# Nanobody replacements against an IF-2 domain-containing protein

The target is a translation initiation factor IF-2 domain-containing protein from Candidatus Woesebacteria, possibly just one domain of it. The site is mostly β-strand, with a hydrophobic patch bordered by charged and polar side chains, and the binder is a nanobody.

Target sequence: MGKLKEGEIAVFLKAESLGSLEALLGSLPAGIIVVGAGAGDVSQSDVLNAKSLNARIFAFEVAVSANVAKLAESEGLHIEKFEVIYKLLERLGELLKKGQIEILGKAEILVTFPFNNKKVAGCKALEGKISKNDLIIVKRGEKEIGMARAVSMKRQKNELTEAKAGEEFGVIFEPQLDFEIGDVLVSVRK

Starting nanobody: QVQLVESGGGLVQAGGSLRLSCTASGYTGEKVADAWYRQAPGKERELVAAILKEGFTLYADSVKGRFTISRDNTKNTVSLQMDSLKPEDTAVYYCNAKFPSRRPRQLDDFWGQGTQVTVSS

Numbering is sequential along each chain, not by an antibody scheme. Every structure and outcome here is a computed prediction rather than a laboratory measurement.

At the start, the nanobody's CDR2 lies across target V111, F113 and F115 and reaches K154–K157 and E168–G170. CDR1 touches target L110, while CDR3 runs from V111 and F113 to I181–D183. Each mutant is made from, and compared with, the working design, meaning the best so far.

## L52M+K98R

With L52M+K98R, the nanobody is likely a better binder than the starting design. In CDR2, M52 keeps the leucine's contacts with target V111, F113, G122 and E168 and also reaches L110. In CDR3, R98 still packs against V111 and F113 and adds a hydrogen bond to the target's T112 backbone. Nearby, binder V32 and A33 pick up V111 and F113, although F56 loses E168.

The longer side chains may simply reach more of the strand, but I cannot divide the credit between them. Both stay in the working design.

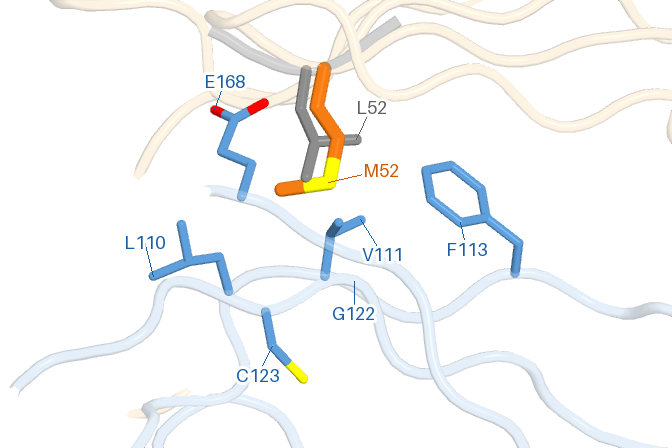
L52M, with the old side chain gray, the new one orange, and target residues including L110, V111 and F113 blue. Throughout, dashed lines are the polar contacts of just the one model drawn; the description keeps to bonds found in a majority of the models.

## E54Y

Compared with the working design, the E54Y mutant shows a predicted loss of affinity. Both side chains at this CDR2 position pack against target E168, and the backbone hydrogen bond to it survives. One might expect removing an acid beside another acid to help, and the contacts do not explain why it fails to. E54 stays.

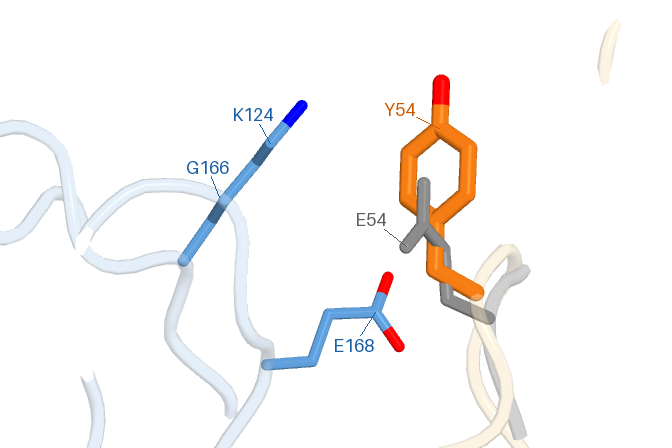
E54Y near target K124, G166 and E168.

## K53N+F56N

The prediction for K53N+F56N is severely impaired binding, with no reliable pose. In the working design's CDR2, K53 only grazes target E168, whereas F56 packs against K154, F169 and G170. A small amide would cover that surface poorly, so I suspect F56N, although the pair does not isolate it.

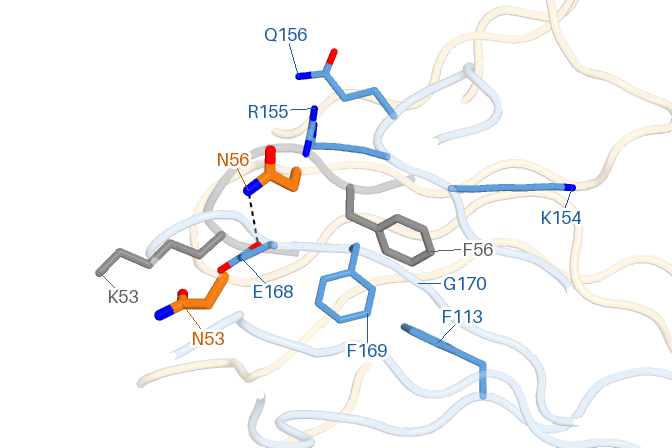
F56N and K53N, with target K154, E168, F169 and G170.

## M52H

M52H sends predicted binding sharply downward, and the nanobody no longer settles into a credible position. The methionine sits centrally, against target L110, V111 and F113. Leucine also fits there, so the site probably wants a nonpolar, aliphatic side chain rather than a rigid, polar ring.

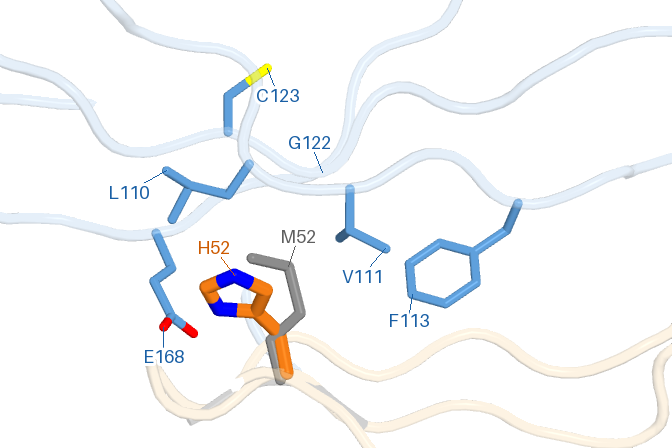
M52H laid onto the working design's pose, beside target L110, V111 and F113.

## T57V

T57V likely leaves the nanobody on par with the working design. This CDR2 threonine donates or accepts a side-chain hydrogen bond at the target's Q156 backbone. Valine gives that up and packs against K157, while the main-chain bond to Q156 persists. The hydroxyl seems dispensable, but with no clear gain, T57 stays.

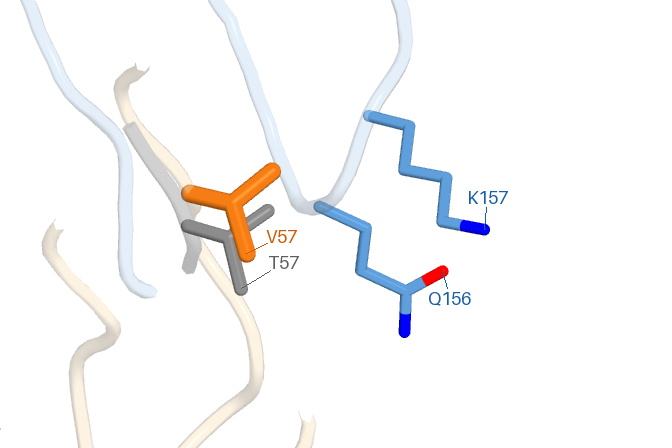
T57V beside target Q156 and K157.

## L107Y

Against the working design, L107Y brings a large predicted loss of affinity and no trustworthy pose. The CDR3 leucine packs against target V111 and I181, both branched and hydrophobic. Tyrosine is probably too long, or too polar at its tip, for that spot.

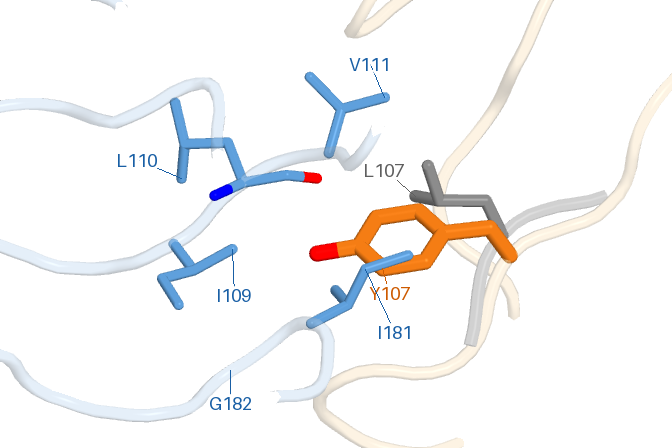
L107Y superimposed on the working design's pose, near target V111 and I181.

## Y59W+R105Y

For Y59W+R105Y, the modelled result is greatly impaired binding. In CDR2, Y59 only brushes target F115 and K157, and tryptophan packs more fully on K157. In CDR3, R105 forms a salt bridge with target D183, hydrogen bonds to the G182 backbone and lies against R140 despite their like charges. Tyrosine retains only packing on G182.

Losing that polar anchor is the likeliest cause. However, binder T57 also loses its main-chain bond to Q156, and Y59W may share the blame.

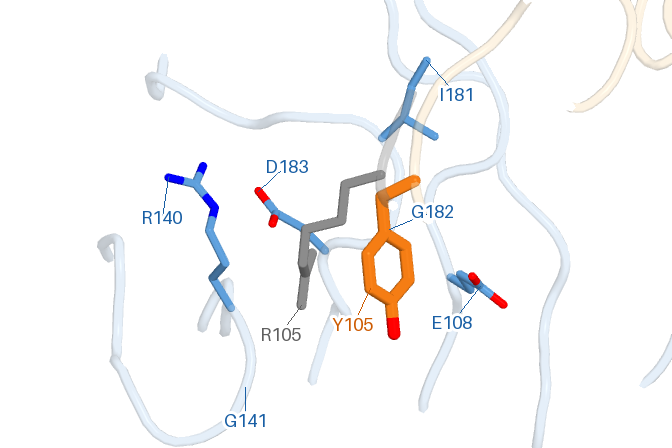
R105Y with target R140, G182 and D183.

## T57H

T57H moves predicted binding neither clearly up nor down. Histidine trades the threonine's side-chain hydrogen bond for packing on target Q156. The main-chain bond remains, and binder G55 gains another to Q156. With threonine, valine and histidine all comparable, this position seems to work mainly through its backbone. The working design is unchanged.

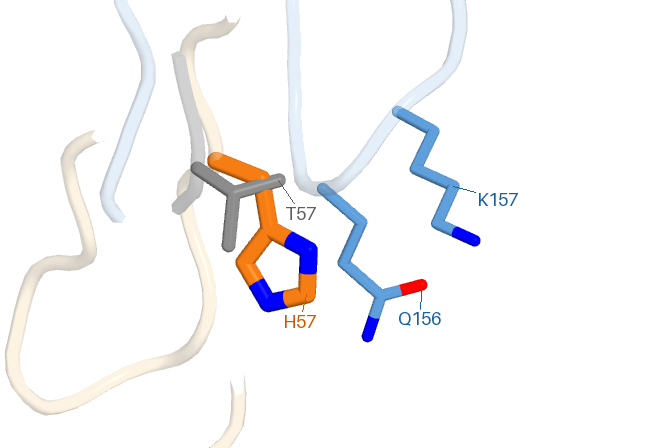
T57H next to target Q156 and K157.

## M52Q+K53Q

The M52Q+K53Q mutant is likely a far poorer binder, and its placement is uncertain. Glutamine is about as long as methionine but would put an amide against target L110, V111 and F113. That fits the preference suggested by M52H, though K53Q could contribute despite the lysine's marginal contact with E168.

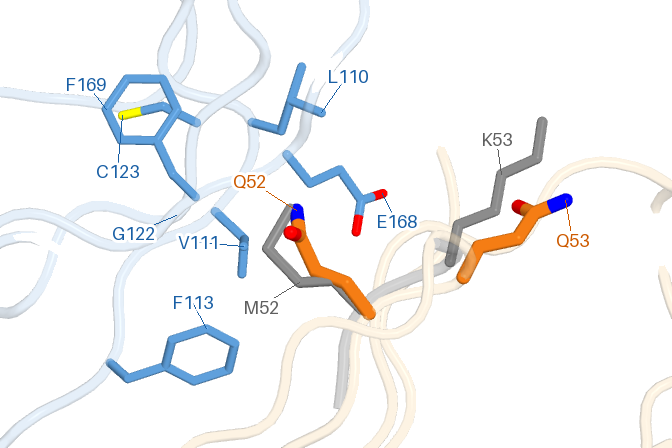
M52Q and K53Q overlaid on the working design's pose, with target V111, F113 and E168.

## V32M+F56E

Relative to the working design, V32M+F56E shows a steep drop in computed affinity, without a dependable pose. V32 in CDR1 packs against target L110 and V111, where methionine might crowd it. F56E puts an acid on the surface around target F169, close to E168. Either could be responsible.

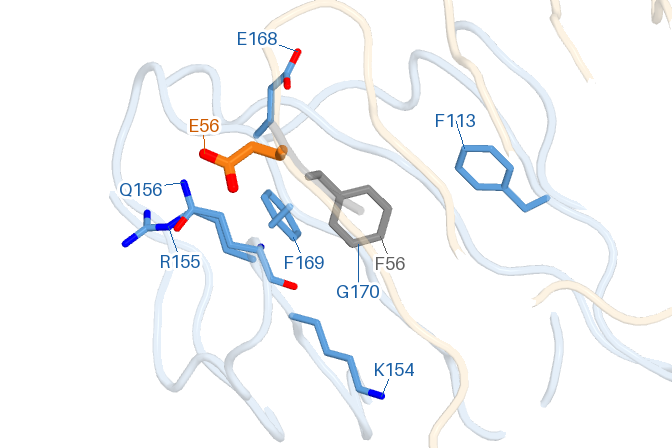
F56E among target K154, E168, F169 and G170.

## A33M+M52L

A33M+M52L is predicted to impair binding badly, and no convincing complex emerges. A33 in CDR1 lies directly against target F113. M52L restores the starting leucine, which is compatible with docking in the original nanobody, so the reversion alone seems an unlikely explanation. More probably, methionine at 33 has no room beside the ring.

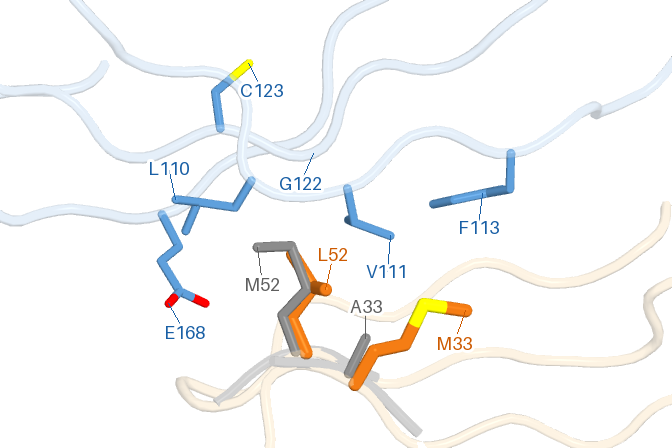
M52L and A33M around target L110, V111 and F113.

## A50V

With A50V, the predicted direction is downward. Valine at this CDR2 position still packs on target F113, but binder L58 loses that ring and framework L47 loses target P114. A new contact between binder Y59 and target K157 apparently does not compensate. The extra bulk seems to displace its neighbors, so A50 stays.

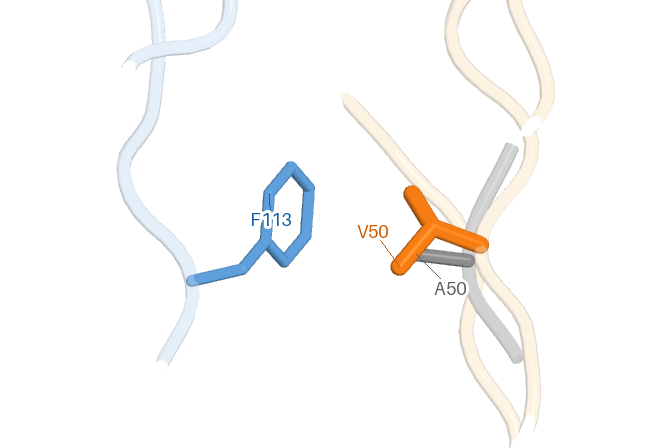
A50V against target F113.

## F56M

F56M likely makes a better binder than the working design. Where phenylalanine packs on target K154, F169 and G170, methionine packs on R155, E168 and F169, and its backbone hydrogen bonds to E168.

The rest of CDR2 adjusts too: G55 bonds to target Q156, T57 moves its main-chain bond from Q156 to R155, and L58 picks up K154. Binder L47 loses P114, and R105 loses its bond to G182. I infer that a flexible but still hydrophobic side chain lets the loop seat better. F56M joins the working design.

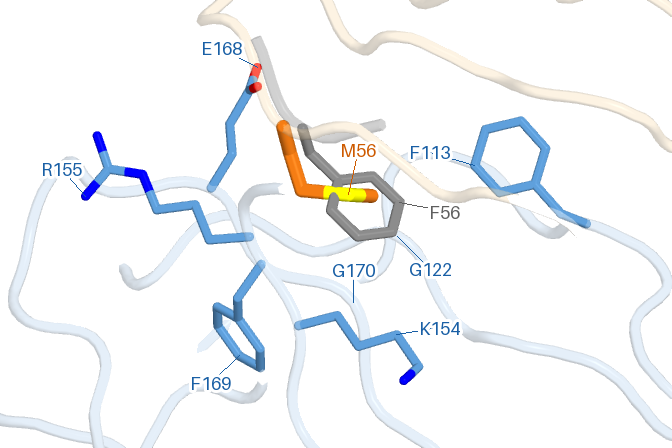
F56M with target K154, R155, E168 and F169.

## L58I+L107S

Compared with the updated working design, L58I+L107S shows a large loss of predicted affinity, and the pose becomes unreliable. L58 in CDR2 spans target F113, F115, V120 and K154, while L107 in CDR3 covers V111 and I181. Isoleucine changes the shape of the first contact, and serine removes most of the second's nonpolar surface. This pair alone cannot separate the effects.

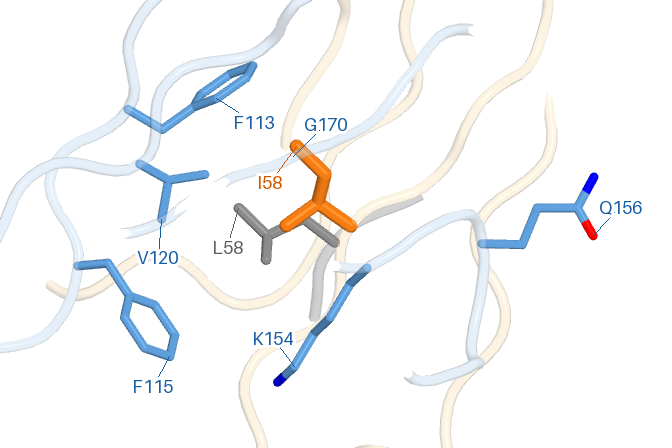
L58I, one replacement of the pair, near target F113, F115 and V120.

## L58I

L58I alone gives impaired binding in the model. Isoleucine keeps target F113 but loses F115, V120 and K154. Binder M52 also slips off F113, and T57 swaps its main-chain bond with R155 for a side-chain bond to the Q156 backbone. Branching nearer the backbone probably shortens the reach, so L58 stays. This loss is milder than the pair's, suggesting that L107S adds damage of its own.

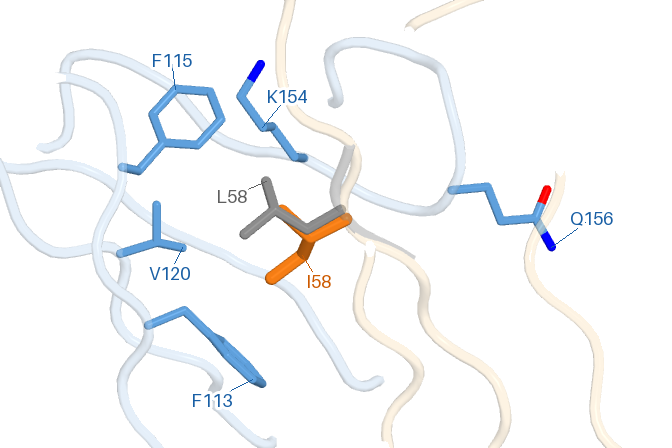
L58I with target F113, F115, V120 and K154.

## The resulting nanobody

The best design carries L52M+F56M+K98R. It is predicted to bind far better than the starting nanobody, and its interface is modelled with confidence.

Final sequence: QVQLVESGGGLVQAGGSLRLSCTASGYTGEKVADAWYRQAPGKERELVAAIMKEGMTLYADSVKGRFTISRDNTKNTVSLQMDSLKPEDTAVYYCNARFPSRRPRQLDDFWGQGTQVTVSS

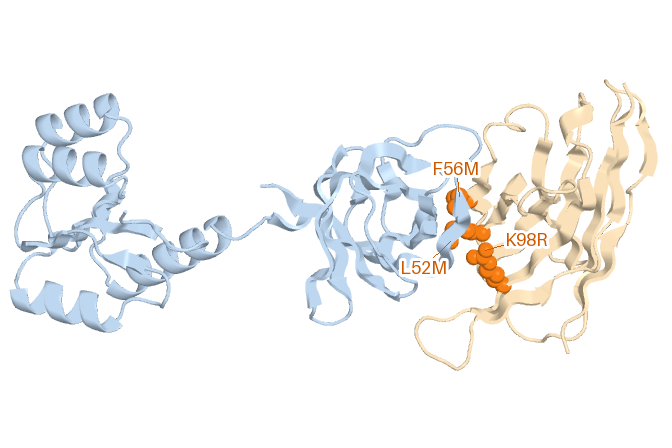
The whole final complex, target pale blue and binder pale orange, with side chains that differ from the start as orange spheres.

## What this target wants

The predictions favor closely fitted aliphatic side chains over the target's L110–F115 stretch. On the binder, that means methionine at 52, leucine at 58 and leucine at 107, with small residues beside target F113: alanine at 50 and probably at 33. At 56, flexible methionine is preferred to phenylalanine against target R155, E168 and F169.

Polar contacts complete the modelled interface. The CDR2 backbone bonds to target R155, Q156 and E168, with some side-chain freedom at binder position 57. R105 pairs with target D183, and R98 reaches the T112 backbone, although neither arginine is tested alone.

The predictions argue against histidine at 52, tyrosine at 54 or 107, and β-branching at 50 or 58. On the weaker evidence of paired replacements, they also disfavor glutamine at 52, polar or acidic residues at 56, serine at 107, extra bulk at 32 or 33, and giving up the charge at 105.